# A nanobody against a Rieske domain-containing protein

Our target is a Rieske domain-containing protein from an unclassified Caldivirga, possibly just one domain of it.

Target sequence: MWIAILSSREVKRGRPYRVQRMGEDMVFWRDGDGKIMALRNYCPHRQALLSQGKVVNGLIQCPYHGFEFDGAGNVVHVPAMGRSQKPPSYLKAKSYTLYEQYGIVWMWYGPGQPEAPPKFFDDLKEGIL

Starting nanobody, numbered sequentially along the chain: QVQLQESGGGLVQAGGSLRLSCAASGSTFGINAMGWYRQAPGKEREFVAGIFTFDITAYADSVKGRFTISRDNDTVYLQMNSLKPEDTAVYYCAAFEWDSSKGRIAPSYWGQGTQVTVSS

Computed backbone of the complex, before any changes:
């Protein structure tokens, strides 16, 4: 089901924002286009807290070895390897399905992925009053 | 069953303020979101403001910065400041339920509405 998890204004550009809700420890940030992103707050490499890291070029950077993750949880860059080398594919952080509308960040809570974002604001046009 | 009762509507001059209240009673178990809608004459009912889990709020663009939604237990308030003639409408309280069969949150209960009239 879709759950309102944050107000959009709680997540600023340029820094991570830790959230402990729904029994989950999560880190939120914004990419270079301002799109909301979230991962489980543990780097899969050494379980460092991603929220203690940085936002670098729209990626979240782990504070321990500087692994940079995208919003899908893939490692995109490892500073020790340089930009031309392919990062390890086995390091993947848990990601979340998000939808942002009306100043709210919505998170899908439960198995699988939903077919569509929540449309509860539009249900009035379809409902009987 | 849930009953919603609005109060606080009335006539006010442009630039004035009103505070709407919505009291929920009955079997309110499972209600985790409430909001306000409004309907002006000849127009469709539109979303105004909502308060959701973790007291997260949302507002229509036309009311941001002027209206504030808040909650105290089963009572939801809408503080309306800097009112304009365009805010004239019947204001309806709504309560939302999670519809597990459809995988969505929907307005399931409605109040009878309270008239707000803003004169120029």
């Amino acid at each position: 089901m879709w759950i309102a998890i944050l107000s959009s204004r709680e997540v600023k550009r340029g820094r991570p924002y830790r959230v402990q809700r729904m029994g989950e420890d999560m880190v939120f940030w914004r990419d270079g286009d301002g799109k909301i992103m979230a991962l489980r707050n543990y780097c899969p490499h050494r379980q460092a807290l991603l929220s203690q890291g940085k936002v670098v070029n729209g990626l979240i950077q782990c504070p321990y070895h500087g692994f940079e993750f995208d919003g899908a949880g893939n490692v995109v860059h490892v500073p020790a390897m340089g930009r031309s080398q392919k990062p390890p594919s086995y390091l993947k952080a848990k990601s979340y399905t998000l939808y942002e509308q009306y100043g709210i960040v919505w998170m899908w809570y439960g198995p699988g992925q939903p077919e569509a974002p929540p449309k509860f604001f539009d249900d009035l046009k379809e409902g009987i009053l | 069953q849930v009953q919603l009762q609005e109060s606080g509507g009335g006539l006010v001059q442009a630039g004035g303020s009103l505070r709407l209240s919505c009291a929920a009673s009955g079997s309110t178990f499972g209600i985790n979101a409430m909001g306000w809608y409004r309907q002006a004459p000849g127009k469709e009912r539109e979303f105004v403001a909502g308060i959701f889990t973790f007291d997260i709020t949302a507002y229509a663009d036309s009311v941001k910065g002027r209206f504030t939604i808040s909650r105290d237990n089963d009572t939801v308030y809408l503080q309306m400041n800097s009112l304009k003639p365009e805010d004239t409408a019947v204001y309806y309280c709504a309560a939302f339920e999670w519809d597990s069969s459809k995988g969505r949150i929907a307005p399931s209960y409605w109040g009878q509405g309270t008239q707000v009239t803003v004169s120029s």

All the structures and binding effects we discuss come from computation, and none is a measurement.

## 1. F96D

We begin with F96D in the binder's CDR3, and the candidate is superior by the score. The phenylalanine rested against target F120, whereas the aspartate finds no lasting partner. The nanobody repositions, and its W98 picks up target I3. Perhaps removing the ring permits a better placement, though the contacts alone hardly explain the gain. This becomes our incumbent, the design to beat.

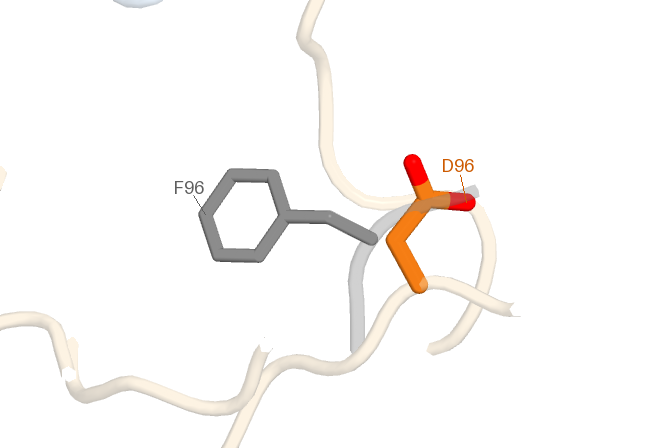
F96D, with the old binder laid onto the new pose, the old side chain gray and the new one orange; target residues, blue in these close-ups, are too distant to appear here. Dashes in these pictures mark polar contacts in a single prediction; some don't hold up in repeat predictions, and the text doesn't count them.

## 2. F52L, G103P, I105V

With F52L, G103P and I105V, the modelled interaction gets much weaker, and no reliable placement emerges. In the incumbent, CDR2's F52 lies against target A4, I104, W106 and F120, while CDR3's I105 meets target W2 and P118. Both shrink here, and proline stiffens the loop at a glycine that had no stable contact. We cannot apportion the blame, and we keep the incumbent.

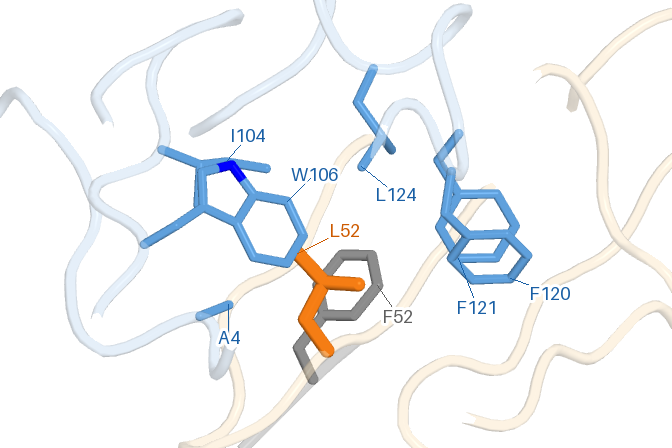
F52L beside target A4, I104, W106, F120, F121 and L124.

## 3. N32M, F52I, T53S, K102L

Next come N32M, F52I, T53S and K102L, a combination far inferior by the score. The model cannot settle on a complex. Binder N32 only grazed target M1, and binder K102 was free, so suspicion falls on CDR2. There we lose the ring at 52 and trim T53, which touched target I3 and hydrogen-bonded to the backbone of target A4.

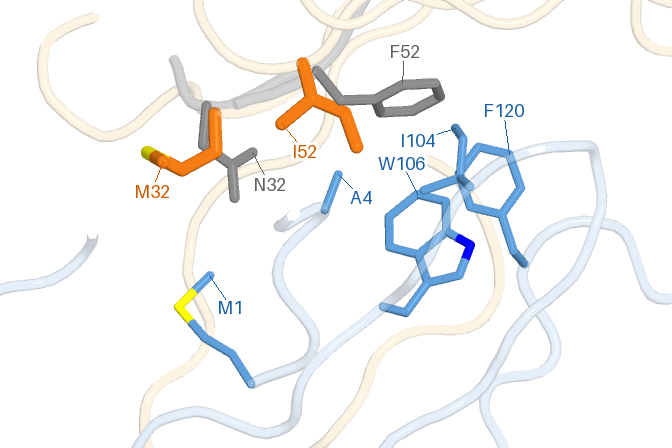
F52I and N32M laid onto the earlier pose, near target M1, A4, I104, W106 and F120.

## 4. S100G, K102R, R104L

Now take S100G, K102R and R104L: the score is essentially unchanged. None of these CDR3 positions had a persistent contact. Afterwards, the new arginine brushes target M1 and framework R45 reaches target I128. The loop tip seems tolerant in this pose, but the incumbent stays.

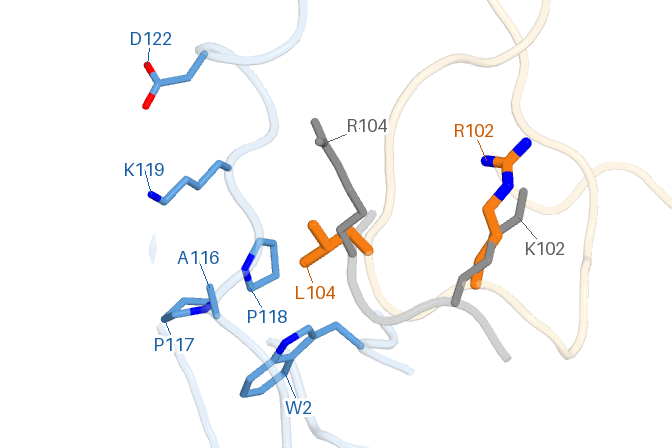
K102R and R104L near target W2, P118, K119 and D122.

## 5. F54L, I56V, A58D, G103A

The mutations F54L, I56V, A58D and G103A leave the modelled interaction far weaker, with no trustworthy pose. Binder F54 covered target I5, R21 and M22, and binder I56 lay along target A4, I5, L6 and I104. We shrink both and put a charge at 58, beside that same hydrophobic I104. Any of these could hurt; binder G103 had no regular partner to lose.

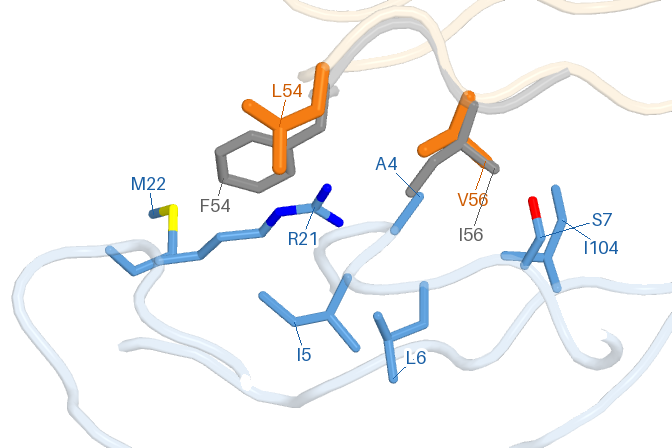
I56V and F54L laid onto the earlier pose, near target A4 to S7, R21, M22 and I104.

## 6. F52L

What about F52L alone? It is far inferior by the score, again without a dependable pose, so this mutation is enough to undo the predicted complex. Leucine is still hydrophobic, but it probably cannot replace a broad, flat ring spanning target A4, I104, W106 and F120. We keep F52.

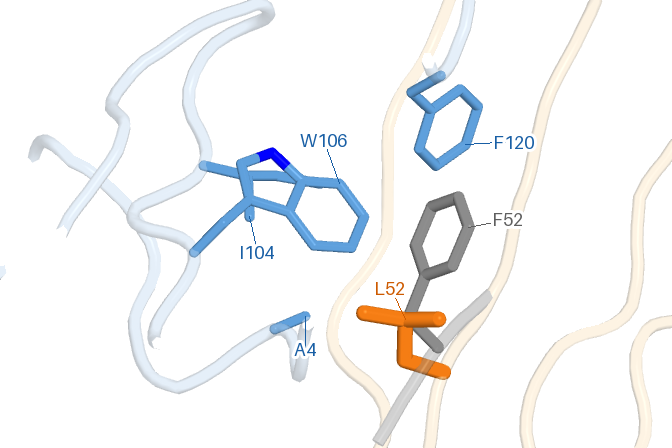
F52L laid onto the earlier pose, among target A4, I104, W106 and F120.

## 7. I56L, S100L, R104S

When we make I56L, S100L and R104S, the modelled interaction gets stronger. Binder L56 keeps target A4, I5 and L6, trading I104 for S7 farther along the strand. Position 100, previously free, now touches target M1 and Y109 and forms a main-chain hydrogen bond with M1. Binder S104 just skims target D123.

Elsewhere, binder A58 gains target Y102, while binder F47 and F52 lose target F121 and F120, respectively. Either leucine could be helping, and all three mutations enter the new incumbent.

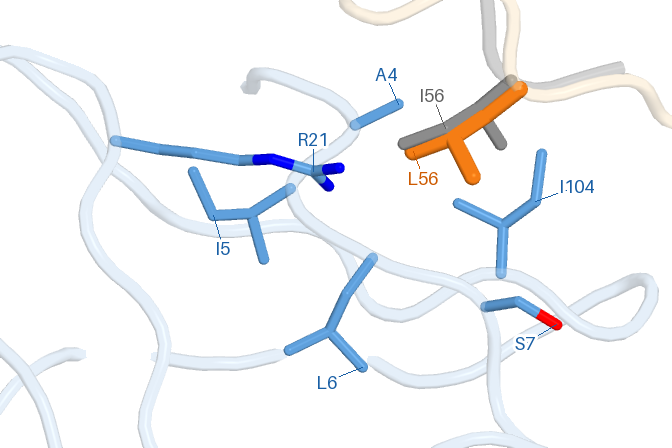
I56L against target A4 to S7, R21 and I104.

## 8. L56P

L56P gives a candidate that is far inferior by the score. Proline touches target A4, L6 and I104 but lets go of I5 and S7. The pose moves, and binder T53 loses its hydrogen bond to target A4. Proline constrains the backbone and lacks an amide hydrogen, so it plausibly disturbs how CDR2 fits along the strand. Leucine stays.

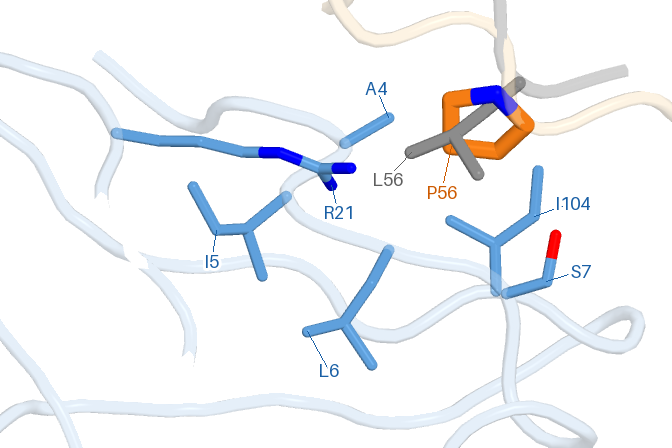
L56P alongside target A4 to S7, R21 and I104.

## 9. T53F, W98L, L100Y

Under T53F, W98L and L100Y, the modelled interaction weakens sharply. Binder F53 still meets target I3, but it has no hydroxyl, and the bond to A4 disappears. Binder L98 retains only target M1, where tryptophan also covered I3 and M22. Binder Y100 loses target Y109 and the main-chain bond to M1. The shifted pose brings new framework hydrogen bonds to target D123 and L124, apparently too little compensation.

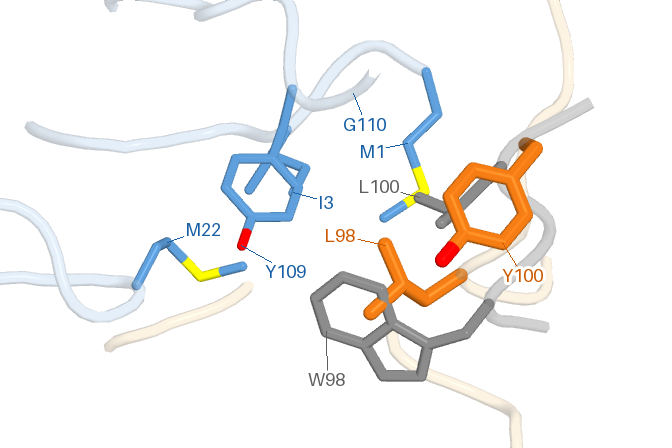
L100Y and W98L near target M1, I3, M22, Y109 and G110.

## 10. F54I, L56V, T57L, I105L

Here we have F54I, L56V, T57L and I105L, and by the score the result is greatly inferior. No convincing complex forms. Binder T57 was only marginally involved, but binder I105 lay against target W2, W106, P118 and F120. As in candidate 5, we remove the ring at 54 and shorten 56, which suggests, without proving, that CDR2 needs that bulk.

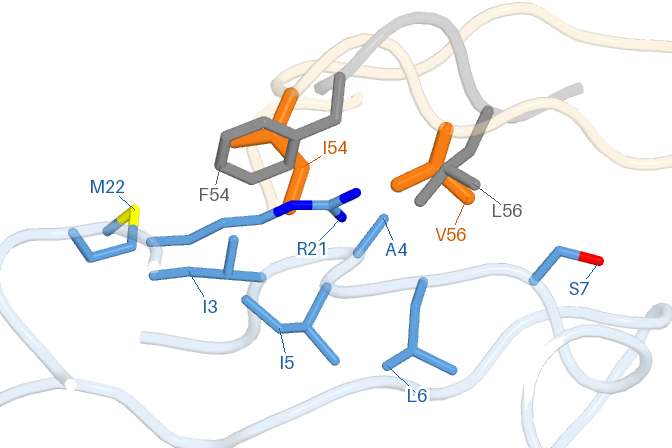
L56V and F54I beside target I3 to S7, R21 and M22.

## 11. N32F, W98F, L100W

N32F, W98F and L100W together make the modelled interaction weaker. Binder F32 now sits against target M1, and binder W100 keeps M1 and Y109 but loses the main-chain bond. Binder F98 merely grazes target I3, giving up M1 and M22. Those losses seem to outweigh new contacts with target F120 and F121, and the incumbent holds.

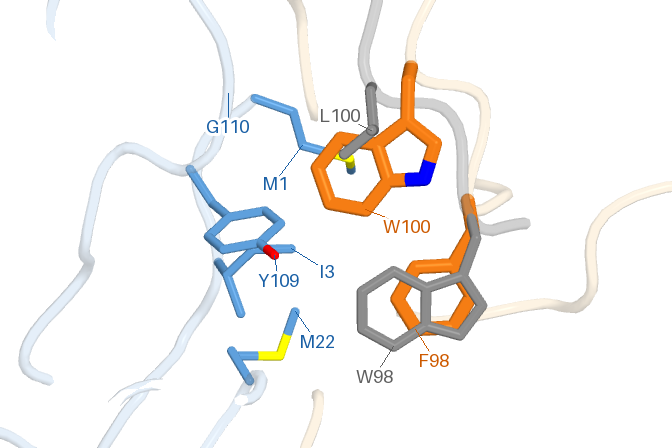
L100W and W98F near target M1, I3, M22, Y109 and G110.

## 12. A58I, L100S, K102R, P107Q

The candidate carrying A58I, L100S, K102R and P107Q is superior by the score. Look at binder position 58: alanine touched only target Y102, but isoleucine also reaches I104, W106 and L129. The other three new side chains have no stable contacts, and returning 100 to serine gives up its hold on target M1 and Y109.

The nanobody also shifts, bringing its A33 and Y37 onto target F121, while its F52 leaves target A4 and I104. Filling the hydrophobic patch at 58 is an attractive explanation, although that mutation is not isolated. We carry all four forward as the incumbent.

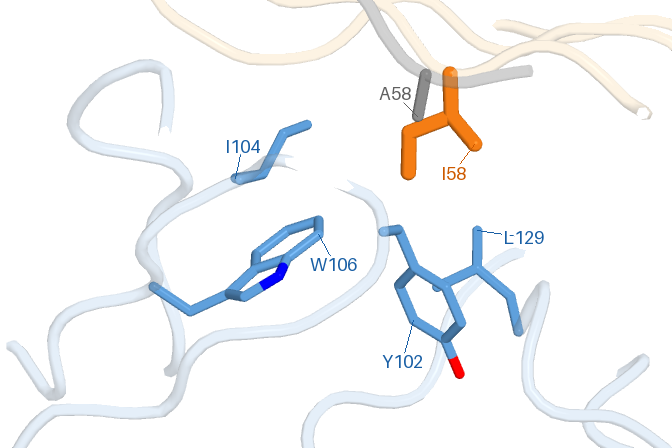
A58I with target Y102, I104, W106 and L129.

## 13. A33L, D96R, D99N

With A33L, D96R and D99N, the modelled interaction becomes much weaker. In the incumbent's pose, binder D96 touches target F120 and F121 and hydrogen-bonds to the F121 backbone. Arginine exchanges all that for a salt bridge with target D123. The pose moves, binder L33 and A94 are off target F121, and binder N99 loses a faint touch on target M1. Larger side chains may be crowding F121 out.

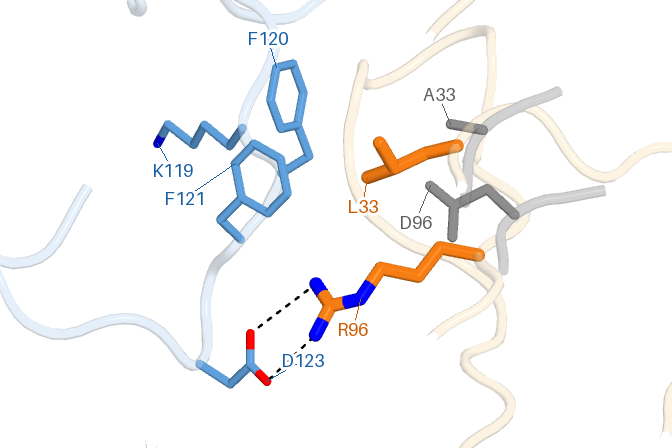
D96R and A33L near target K119, F120, F121 and D123.

## 14. A33T, G35P, D96Y, S108G

A33T, G35P, D96Y and S108G prove far inferior by the score, yielding no credible pose. All four binder positions bordered target F121, although G35 did so only lightly. We add bulk at 33, 35 and 96, and remove the serine that hydrogen-bonded to target D122's backbone. This probably dismantles the pocket around F121.

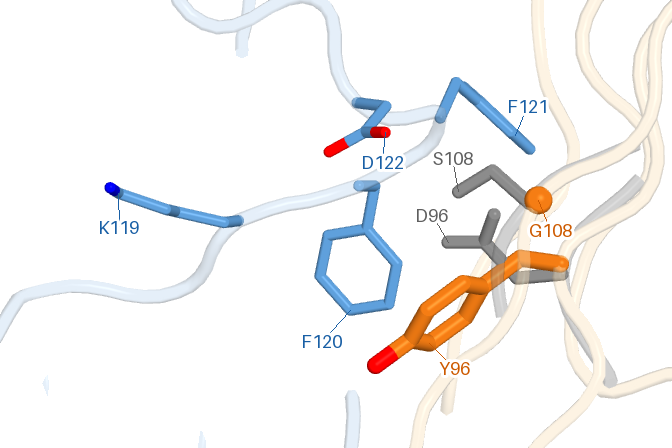
D96Y and S108G laid onto the earlier pose, near target K119 to D122.

## 15. D96L

On its own, D96L makes the modelled interaction far weaker and leaves the placement uncertain. You might expect leucine to suit a spot beside target F120 and F121. But although its shape resembles aspartate's, it cannot accept a hydrogen bond from the F121 backbone, and that may be what matters.

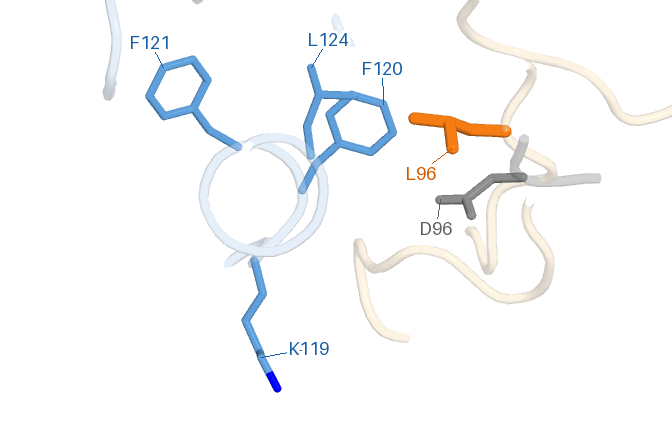
D96L near target K119, F120, F121 and L124.

## 16. D96M

D96M is also far inferior by the score. This time we have a pose to inspect: methionine keeps target F120 but loses both the packing and the hydrogen bond with F121. Binder F52 regains target A4, to little avail. A flexible hydrophobic chain seems no substitute for a short polar one, so we retain D96.

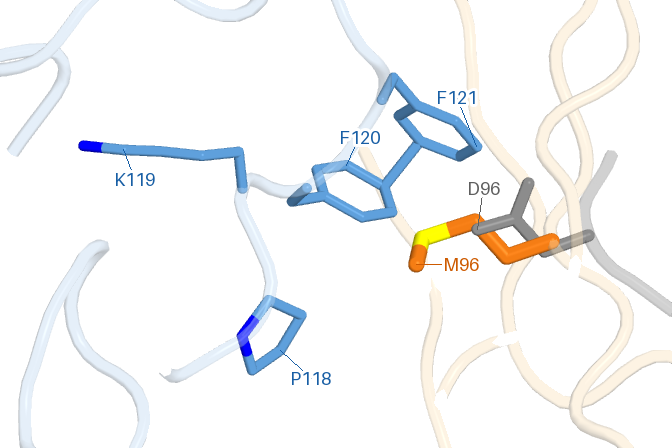
D96M beside target P118 to F121.

## 17. L56I

Reverting with L56I, we find that the modelled interaction gets weaker. Both isomers touch target A4 through S7 and I104, so the immediate contacts do not explain it. Farther away, binder F52 gains target I104 and binder W98 loses target I3. Branching next to the backbone may subtly alter the fit, and the incumbent keeps leucine.

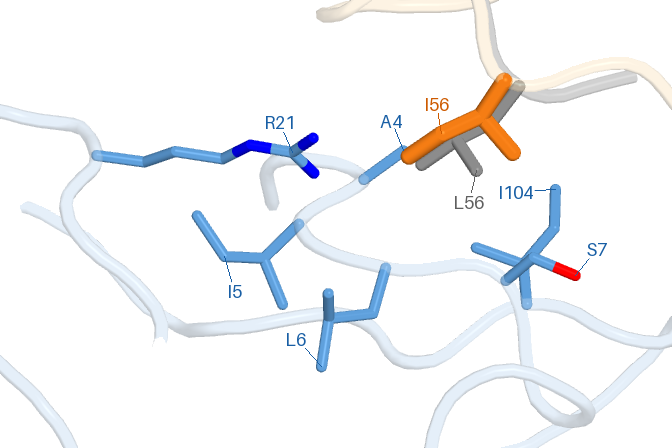
L56I along target A4 to S7, R21 and I104.

## 18. S108N

S108N leaves the score about level. Asparagine in this CDR3 position keeps target F121 and lies against D122, without serine's hydrogen bond to the D122 backbone. Binder F47 also loses target I128. That bond appears replaceable, but the incumbent stands.

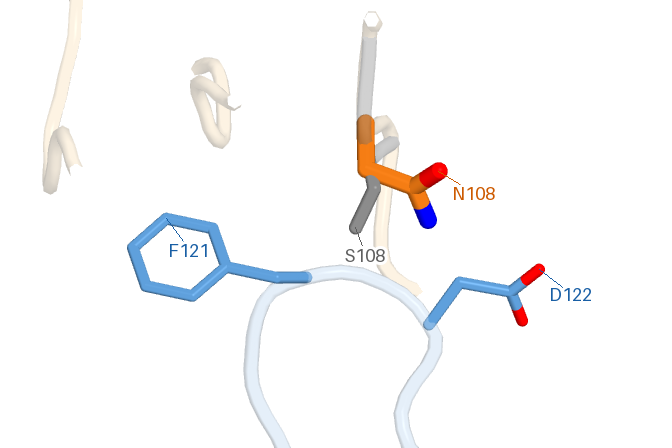
S108N next to target F121 and D122.

## What this target wants

The best design is candidate 12, far superior to the start by the score, with moderate confidence in its predicted interface. It carries I56L, A58I, F96D, K102R, R104S and P107Q.

Final sequence: QVQLQESGGGLVQAGGSLRLSCAASGSTFGINAMGWYRQAPGKEREFVAGIFTFDLTIYADSVKGRFTISRDNDTVYLQMNSLKPEDTAVYYCAADEWDSSRGSIAQSYWGQGTQVTVSS

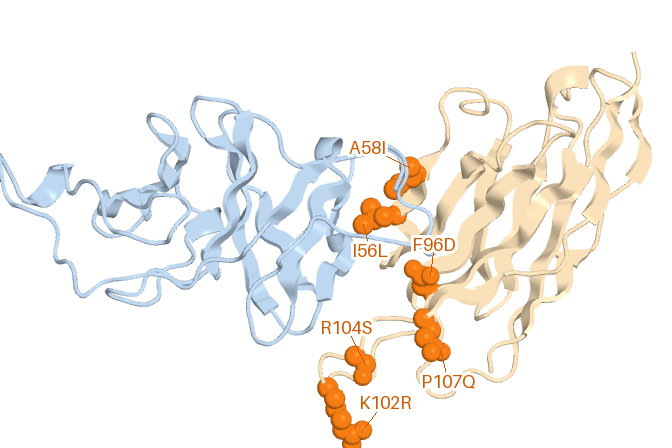
The whole final complex, with the target pale blue, the binder pale orange and side chains that differ from the start as orange spheres.

The predictions favor a largely hydrophobic CDR2. Binder 52 wants phenylalanine against target W106 and F120, and 56 prefers leucine along the strand from A4 to S7. With less certainty, since they changed only in combinations, the predictions favor T53 bonding to target A4, F54 over target I5, R21 and M22, and I58 in the patch around target I104. In CDR3, W98 against target M1 and I3 also looks worth keeping.

The other anchor is target F121, surrounded by binder A33, Y37, F52, A94, D96, S108 and W110. Here the predictions favor aspartate at 96, hydrogen-bonded to the target backbone, and probably small neighbors. Serine or asparagine serves at 108, and the loop tip at 100, 102 and 104 seems more forgiving.

What they disfavor is an aliphatic residue at 52, proline at 56, and a hydrophobic replacement at 96, even with two target phenylalanines next door.